User: The target is a Rieske (2Fe-2S) protein from Alphaproteobacteria, and the binder is a 66-residue minibinder. Where does the starting design sit?
Target sequence: MKELFVAAENEIADGGRKVVATGGVEIGVFRSDGNYYAWRNECPHQGGPVCQGVMTRKVEERLDGERKSSGIHYAADGHRNIVCPWHGYEFDMKTGRHVGHAATRLRGYQVKVRDGAVYVVLPA
Starting binder sequence: QRPPFDSRDAAYRYALRVLFRYEGSPRARQILASFAPRDLEAVVRRLRERGLFERYRELFRSFLPV

A model of the two together, with the target as the first chain:
Amino acid sequence: MKELFVAAENEIADGGRKVVATGGVEIGVFRSDGNYYAWRNECPHQGGPVCQGVMTRKVEERLDGERKSSGIHYAADGHRNIVCPWHGYEFDMKTGRHVGHAATRLRGYQVKVRDGAVYVVLPA
Amino acid sequence: QRPPFDSRDAAYRYALRVLFRYEGSPRARQILASFAPRDLEAVVRRLRERGLFERYRELFRSFLPV
């Protein structure tokens, strides 16, 4: 296993990202809700550049006592998803799984933070 | 193409996000048109149950017989 330097912590704002290239692949490193996540920039659908996609919050529906929708809103927590720009595939930032089909998932990497610097762990 | 949804509830929740996020944009129609017909039928049924269908009727009219 080897570590790839990505950035200083202060170079990636919450809701931000940095894409790095290594060995013919690109890896997007995201900061969301105080955590770092690393995903391969390759949508499992047809290879689209998912790491160039928008980060967005989950959408929730509130039901009234008659089980009718009383509103649709973004979730209040800081959790985010990422949406591939090619076909709109949306993935949970924490798990990398497609929000409507859990078996469809991004390729992920471990992130390490050490001495104010962010690294991605790569296979040797 | 689109992934097979894990359940009708999953298809509905995904469609709801598309409708909320992209309402008024051709993007919403593009994504929903890629759903399998049975998933779209389930989505429309749930929207009617929730009292939401009339809000989105015009969007669906362009590619469903409603």
């Amino acid at each position: 296993m080897k570590e790839l330097f990505v950035a200083a912590e202060n170079e990636i704002a919450d809701g931000g990202r940095k894409v790095v290239a290594t060995g013919g692949v690109e890896i997007g490193v995201f900061r969301s809700d105080g955590n770092y996540y690393a995903w391969r920039n390759e949508c499992p659908h047809q290879g689209g550049p998912v790491c160039q996609g928008v980060m967005t919050r989950k959408v929730e529906e509130r039901l009234d006592g008659e089980r009718k929708s009383s509103g649709i809103h973004y979730a209040a927590d800081g959790h985010r998803n990422i949406v591939c720009p090619w076909h709109g595939y949306e993935f949970d930032m924490k798990t990398g799984r497609h929000v409507g089909h859990a078996a469809t998932r991004l390729r992920g990497y471990q992130v390490k933070v050490r001495d104010g610097a962010v690294y991605v762990v790569l296979p040797a | 193409q689109r992934p097979p949804f894990d359940s009708r509830d999953a298809a509905y929740r995904y469609a709801l996000r598309v409708l909320f996020r992209y309402e008024g944009s051709p993007r919403a129609r593009q994504i929903l048109a890629s759903f399998a017909p049975r998933d779209l039928e389930a989505v429309v049924r749930r929207l009617r149950e929730r009292g939401l269908f009339e809000r989105y009727r015009e969007l669906f009219r362009s590619f469903l017989p409603v």

Expert: Nothing here was tested in the lab: the structures are computed, and every effect on binding is a model's prediction.

The binder's N-terminal loop lies along target residues H45, Y89, G100, H101 and A102. Helix 1 supplies much of the rest. Its Y12 hydrogen-bonds to target E61, and its Y14 reaches the backbone of target G88 and rests against E90, H98 and V99. Binder R17 and R21 both form salt bridges with target E90; R17 also lies against V59 and V99, and R21 hydrogen-bonds to T56. Binder F20 covers V59, I72, H73 and Y74. From helix 3, R50 forms a salt bridge with target E61, though target R67, of like charge, is close by.

User: Trial 1 is Q30E+L47Q, on helices 2 and 3. What does it do?

Expert: Q30E+L47Q makes no real difference in the prediction, so neither mutation is kept. Neither position has a steady target contact before or after. That fits the flat result, although offsetting effects can't be excluded.

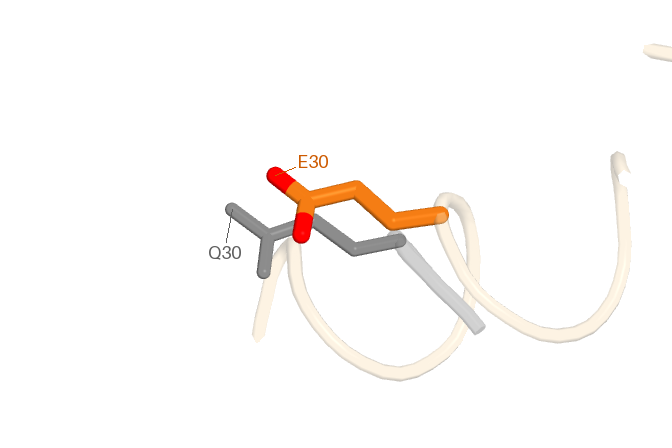
Q30E from trial 1, with the old side chain in gray and the new one in orange; no target residue, which would be blue, is close enough to be drawn. In every panel, a dashed line is a polar contact in that particular model; the text goes by what most predictions agree on, which may be fewer bonds.

User: Trial 2 is R29A+L59T, on helices 2 and 4. How does the pair fare?

Expert: R29A+L59T is predicted to strengthen binding, and both mutations are carried forward. Neither side chain has a steady target contact, old or new. Binder Y56 now rests against target I72, but the contacts don't show whether that accounts for the gain, or which mutation matters.

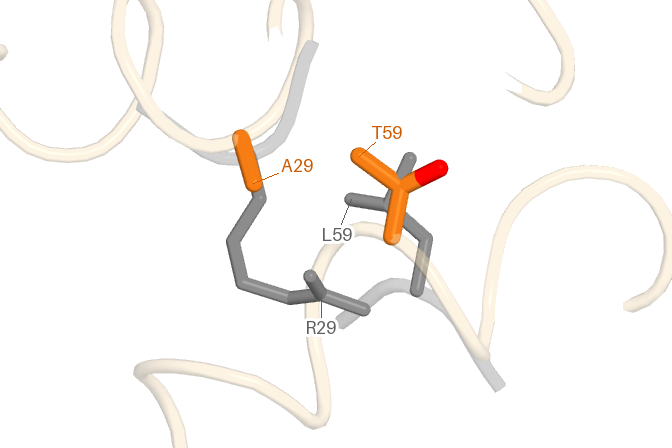
R29A and L59T from trial 2, with no target residue close enough to be drawn.

User: Trial 3 is R17Y, a single mutation in the middle of helix 1. What happens?

Expert: R17Y is expected to reduce affinity greatly, and R17 stays. The arginine lies against target V59 and V99 and forms a salt bridge with E90. The tyrosine still touches all three, but it has no positive charge to pair with E90. That missing charge is the likely reason.

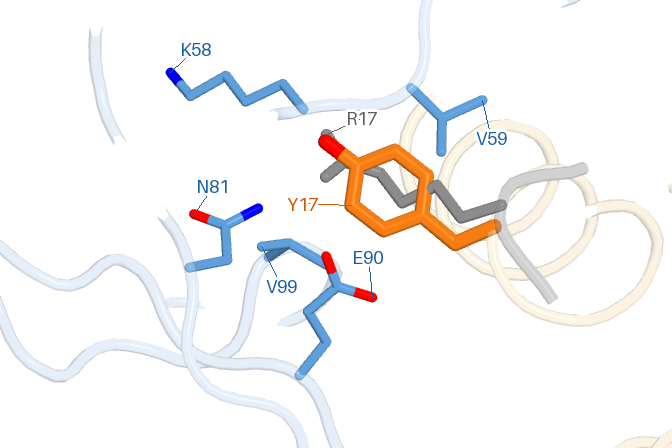
R17Y from trial 3, near target K58, V59, N81, E90 and V99.

User: Trial 4 is Y12R+Y14S, replacing two helix 1 tyrosines. Does the design tolerate it?

Expert: Y12R+Y14S comes out far behind in the prediction, so both tyrosines stay. Y12 hydrogen-bonds to target E61, while Y14 bonds to the backbone of G88 and rests against H98 and V99. The model can't place the variant reliably, so there are no new contacts to read. Losing two aromatic side chains at once probably hurts, but the trial can't divide the blame.

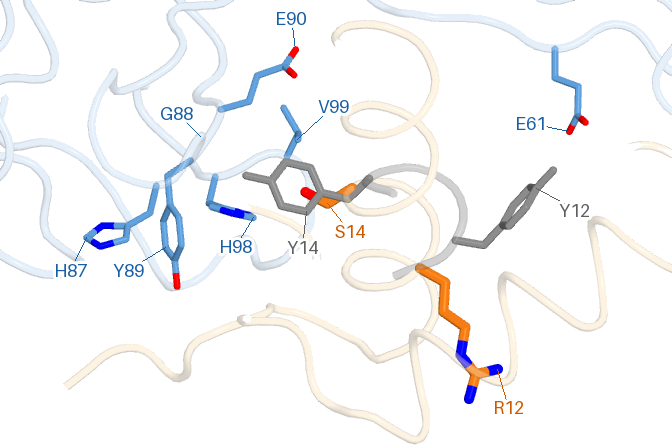
Y12R and Y14S from trial 4, laid onto the earlier design's pose, near target E61, H87, G88, Y89, E90, H98 and V99.

User: Trial 5 is Y12F+R55K. The first keeps the aromatic ring and drops the hydroxyl; the second keeps the charge on helix 4. What is the result?

Expert: Y12F+R55K is predicted to weaken binding severely, and neither mutation is kept. F12 can't make the hydrogen bond Y12 had with target E61, and only grazes that residue. R55 had no more than a slight touch on I72, which K55 loses. The lost hydrogen bond is a plausible cause, but the two mutations aren't separated.

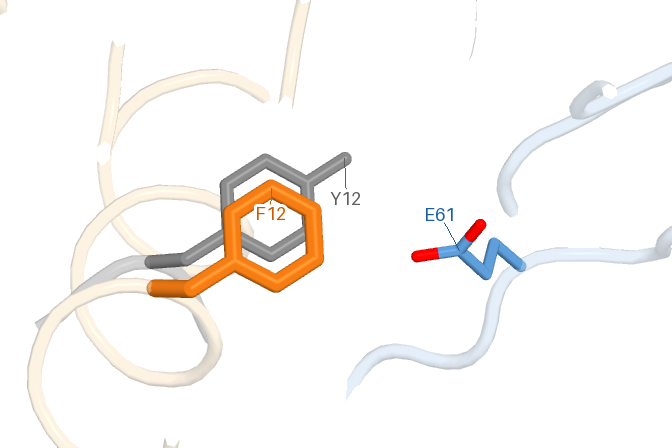
Y12F from trial 5, beside target E61.

User: Trial 6 is R17K+F20Y. One keeps a positive charge, the other keeps a ring and adds a hydroxyl. Is that close enough?

Expert: R17K+F20Y comes out behind in the prediction, and the best design so far is unchanged. K17 keeps the salt bridge with target E90 and gains hydrogen bonds to T56 and the backbone of R57, but loses V99. Y20 bonds to the backbone of I72 yet no longer rests against V59. The lost nonpolar contacts may outweigh the added polar ones, though either mutation could be responsible.

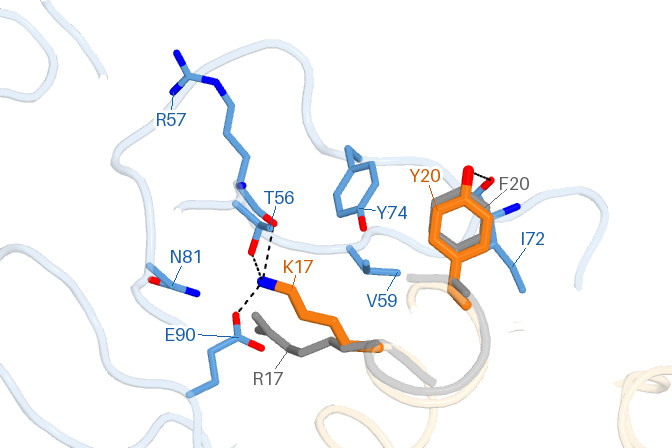
R17K and F20Y from trial 6, near target T56, R57, V59, I72, Y74, N81 and E90.

User: Trial 7 is P4R+L47Q. P4 is in the N-terminal loop, and L47Q returns from trial 1 with a new partner. What changes?

Expert: P4R+L47Q is expected to enhance affinity, and both mutations join the best design so far. Binder position 4 rests against target H101 before and after, while position 47 has no steady contact either way. The listed contacts therefore don't explain the gain, and the credit can't be assigned.

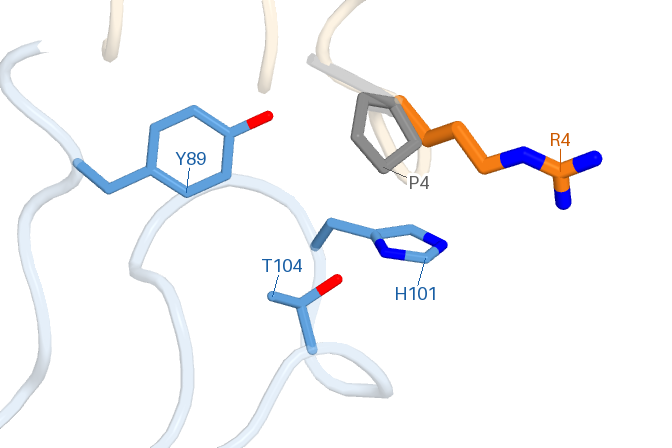
P4R from trial 7, near target Y89, H101 and T104.

User: Trial 8 is L16I+R21K, two conservative swaps on helix 1. Do they hold up?

Expert: No, L16I+R21K is predicted to weaken binding by a wide margin, and both are dropped. I16 keeps target E61 but loses I72. K21 keeps the salt bridge with E90 but leaves T56 for V83. Binder R50 also loses its hydrogen bond to the backbone of R67. Similar charge and greasiness evidently don't guarantee the same fit, but which swap matters is unclear.

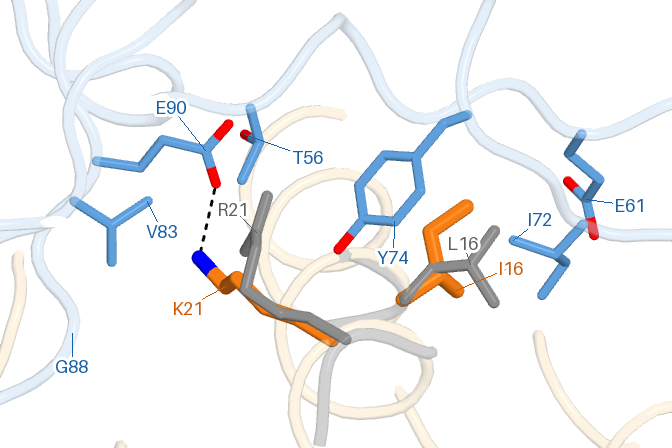
L16I and R21K from trial 8, near target T56, E61, I72, Y74, V83, G88 and E90.

User: Trial 9 is P3L+E49N, with one mutation in the N-terminal loop and one on helix 3. How does it do?

Expert: P3L+E49N comes out far behind in the prediction, so P3 and E49 remain. L3 keeps target Y89 and adds H98, while position 49 still bonds to K68 through its own backbone. Elsewhere, R4 loses H101 and R50 loses its bond to the backbone of R67. Those losses may contribute, but the contacts don't single out a culprit.

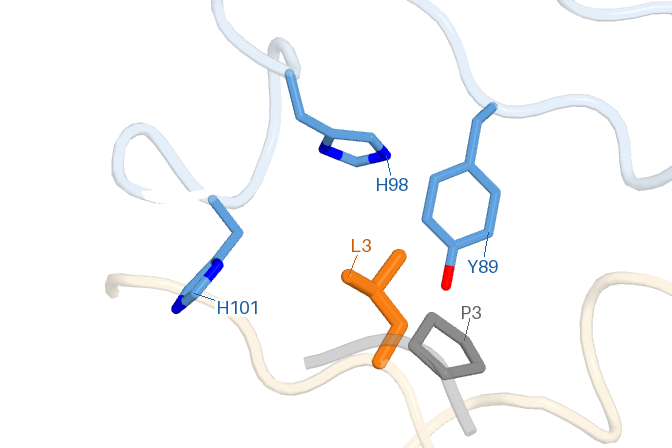
P3L from trial 9, near target Y89, H98 and H101.

User: Trial 10 is R21H+R50Q, changing an arginine on helix 1 and another on helix 3. What is the effect?

Expert: R21H+R50Q is expected to reduce affinity drastically, and both arginines stay. R21 forms a salt bridge with target E90 and R50 forms one with E61. The variant has no reliable modelled pose, so its contacts can't be compared. Glutamine is uncharged and histidine is at best a weaker positive charge, so weaker pairing with the two glutamates is a reasonable inference.

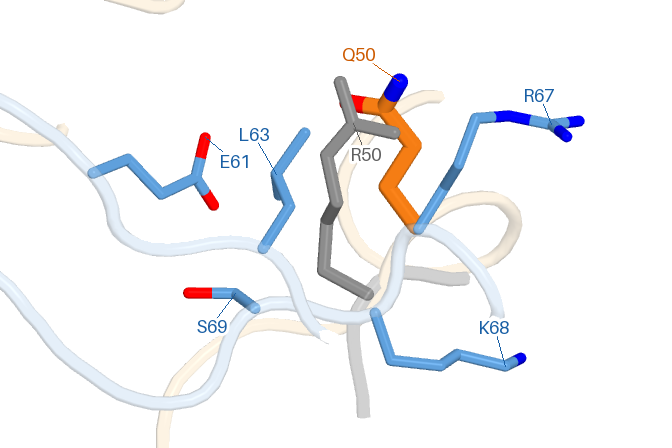
R50Q from trial 10, near target E61, L63, R67, K68 and S69.

User: Trial 11 is R17G, which removes the side chain at position 17 altogether. What then?

Expert: R17G is predicted to weaken binding greatly, and R17 is retained. Glycine has no side chain to cover target V59 and V99 or to pair with E90, which probably explains the drop. The model gives no dependable placement for the variant. This was a single mutation, so the loss belongs to position 17.

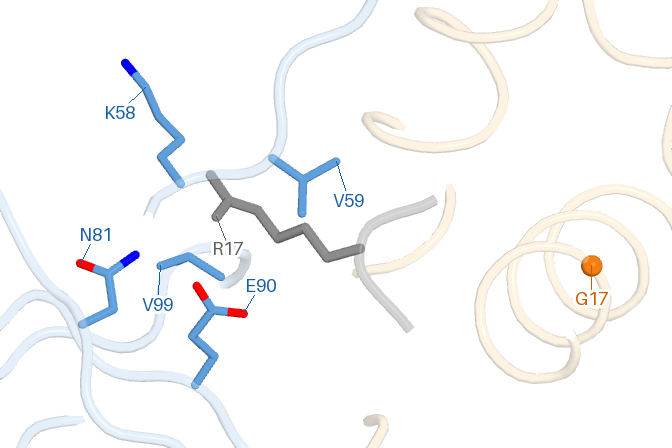
R17G from trial 11, laid onto the earlier design's pose, near target K58, V59, N81, E90 and V99.

User: Trial 12 is R4K+R17L. Position 4 keeps its charge, and position 17 becomes greasy. Does that work?

Expert: R4K+R17L falls far behind in the prediction, and neither is kept. R4 rests against target H101; R17 touches V59 and V99 and pairs with E90. The new pose is too uncertain to read. Leucine can't supply the positive charge facing E90, a likely part of the problem, but R4K's share is unknown.

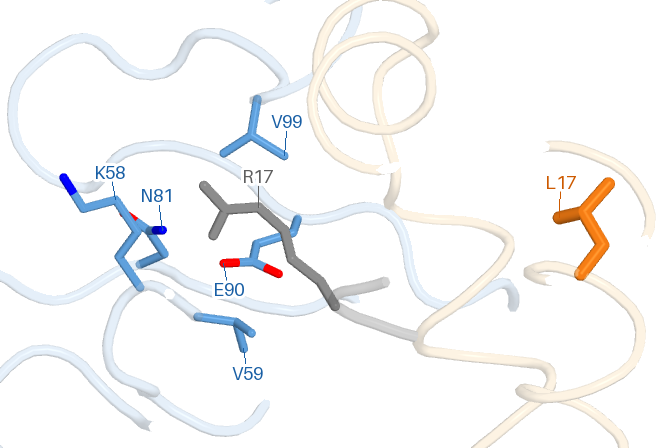
R17L from trial 12, laid onto the earlier design's pose, near target K58, V59, N81, E90 and V99.

User: Trial 13 is Y12R+R50F. It adds a charge on helix 1 and removes one on helix 3, both near target E61. Is that an even trade?

Expert: Far from it: Y12R+R50F is expected to reduce affinity strongly, so Y12 and R50 stay. R12 does form a salt bridge with target E61. But F50 loses the one R50 made there, along with L63 and the bond to the backbone of R67, and merely skims R67, K68 and S69. One new charge pair doesn't seem to make up for those losses.

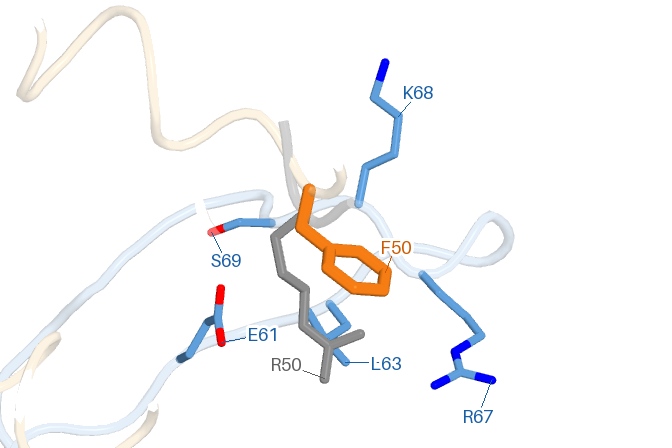
R50F from trial 13, near target E61, L63, R67, K68 and S69.

User: Trial 14 is P3T+L16N, putting polar side chains in the loop and on helix 1. What is the outcome?

Expert: P3T+L16N leaves predicted binding about level, so the best design so far stands. T3 keeps target Y89. N16 keeps I72 but loses E61, while Y14 gains a hydrogen bond to H98. Gains and losses may cancel, though the contacts can't prove it.

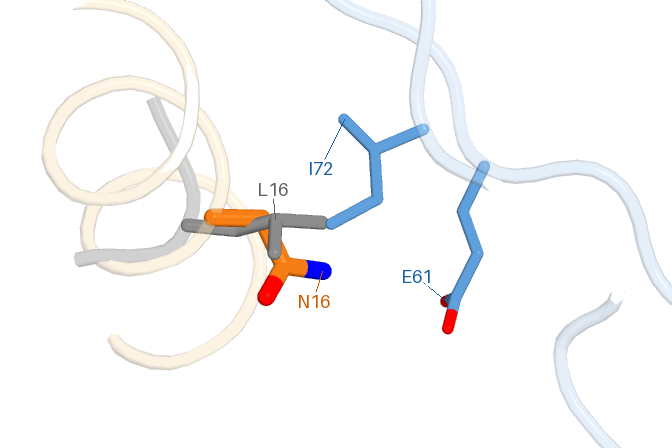
L16N from trial 14, near target E61 and I72.

User: Trial 15 is P3M alone, a long, flexible, nonpolar side chain in the loop. How does it compare?

Expert: P3M is predicted to strengthen binding, and it is carried forward. M3 keeps target Y89 and adds H98, and binder Y14 gains a hydrogen bond to H98. Q1 loses its backbone bond to H45. The larger nonpolar surface probably helps. L3 also reached H98 in trial 9, but it came with E49N, so the two results don't conflict.

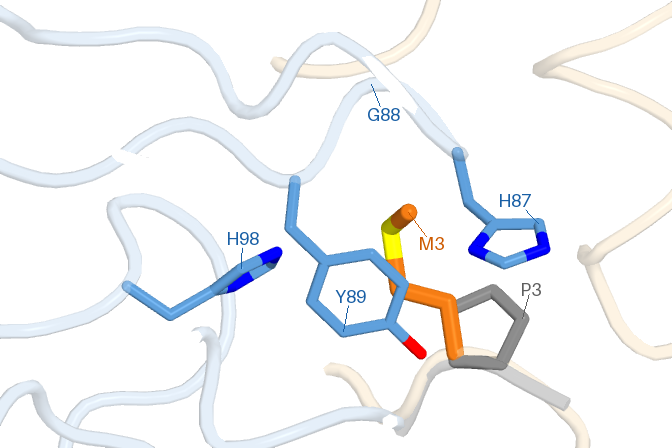
P3M from trial 15, near target H87, G88, Y89 and H98.

User: Trial 16 is R2K+P37R, one mutation in the loop and one on helix 3. Any effect?

Expert: R2K+P37R comes out roughly even in the prediction, and neither is adopted. Position 2 only brushes target Y89 with either side chain, and position 37 has no steady contact. Little contact changes at these sites, in keeping with the result, although R50 loses its bond to the backbone of R67.

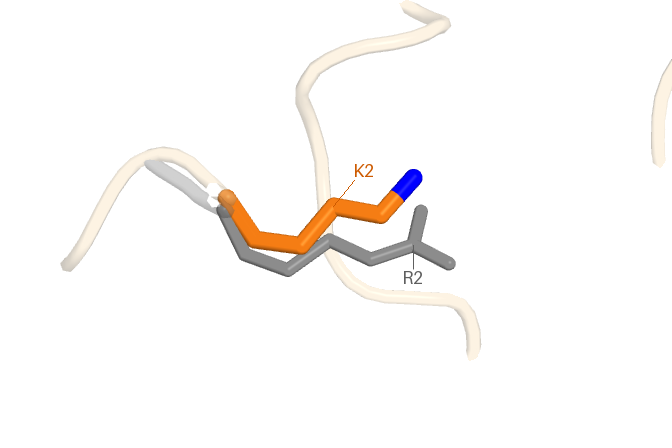
R2K from trial 16, with no target residue close enough to be drawn.

User: Trial 17 is F20M, swapping an aromatic side chain for a flexible nonpolar one. Does it matter?

Expert: Yes, F20M is expected to reduce affinity, and F20 stays. M20 still covers target V59, I72, H73 and Y74, so the contact list at this position doesn't change. Losing the flat aromatic ring may be the reason. Nearby, R21 also gives up T56.

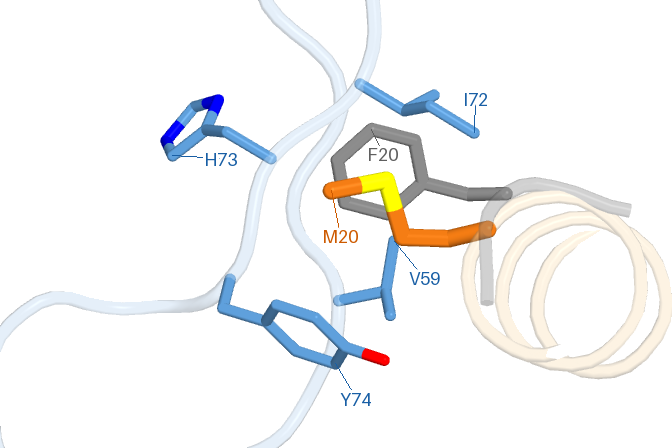
F20M from trial 17, near target V59, I72, H73 and Y74.

User: Trial 18 is I31T+R50Y, on helices 2 and 3. What does the model say?

Expert: I31T+R50Y is predicted to weaken binding heavily, and both are rejected. Y50 loses the salt bridge with target E61 and the contact with L63, leaving a faint touch on K68. T31 has only light contact with H87 and G88. Binder R13 picks up a salt bridge with E61, evidently without making up the deficit. The missing charge at position 50 is a likely factor, but I31T may add to the loss.

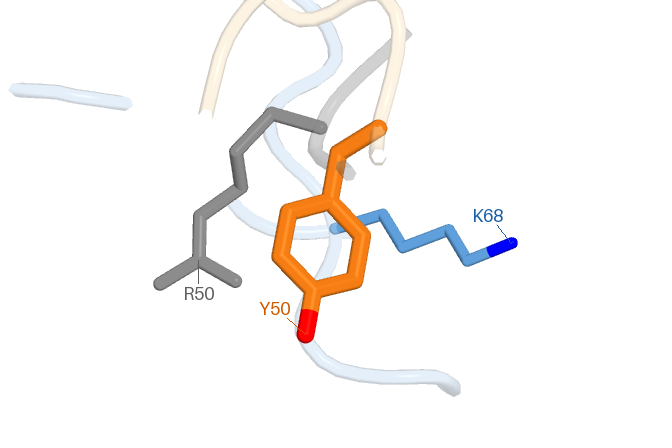
R50Y from trial 18, with the old binder laid onto the new pose, near target K68.

User: Trial 19 is Y14H+R55Q, on helices 1 and 4. Can histidine stand in for tyrosine?

Expert: Not in this pairing: Y14H+R55Q comes out far behind in the prediction. Y14 hydrogen-bonds to target H98 and to the backbone of G88 and E90, and rests against E90, H98 and V99. H14 bonds only to the backbone of H87 and shifts to G88 and Y89. The smaller ring may reach less of the site, though R55Q, which loses a slight touch on I72, isn't ruled out.

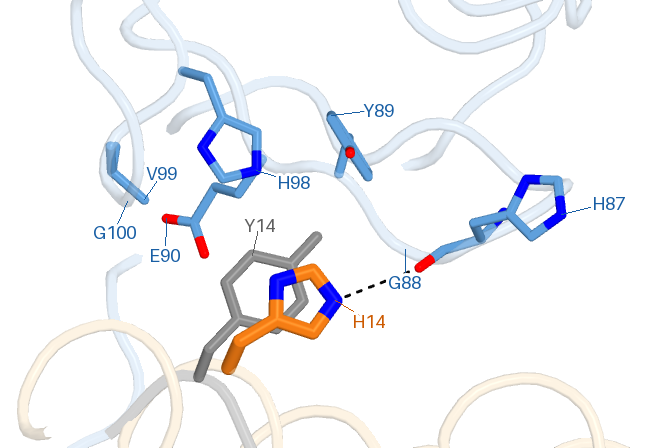
Y14H from trial 19, near target H87, G88, Y89, E90, H98, V99 and G100.

User: Which design is best overall, then?

Expert: The one from trial 15. It carries R29A+L59T, P4R+L47Q and P3M, and is predicted to bind far more strongly than the start. Whether it binds in reality is unknown.
Final binder sequence: QRMRFDSRDAAYRYALRVLFRYEGSPRAAQILASFAPRDLEAVVRRQRERGLFERYRETFRSFLPV

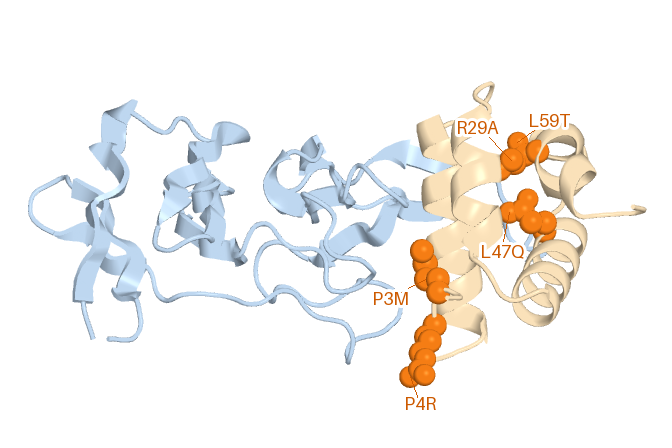
The whole final complex, with the target in pale blue, the binder in pale orange and the side chains that differ from the start as orange spheres.

User: What does this target want from a binder?

Expert: The predictions favor arginine at binder position 17, where it faces target E90 between V59 and V99. Tyrosine and glycine each fail there alone, while leucine and lysine fail alongside other mutations. Position 20 favors phenylalanine over the nonpolar strip of V59, I72, H73 and Y74: methionine alone is worse, and tyrosine is worse in a pair.

Support is strong but less direct for tyrosine at 12 and 14, near E61 and H98, and for arginine at 21 and 50, which pair with E90 and E61. Every replacement tried there does badly, but always with a second mutation. Avoid giving up positive charge opposite those glutamates, and don't assume lysine can replace arginine.

In the loop, methionine at 3 is favored, reaching Y89 and H98. Arginine at 4 is worth keeping near H101, though its benefit isn't separated from L47Q. Position 16 looks more forgiving, since asparagine there, paired with P3T, costs nothing overall, but isoleucine with R21K does badly. Away from the interface, R29A+L59T shows that mutations without direct contacts can still improve the prediction, for reasons the contacts don't reveal.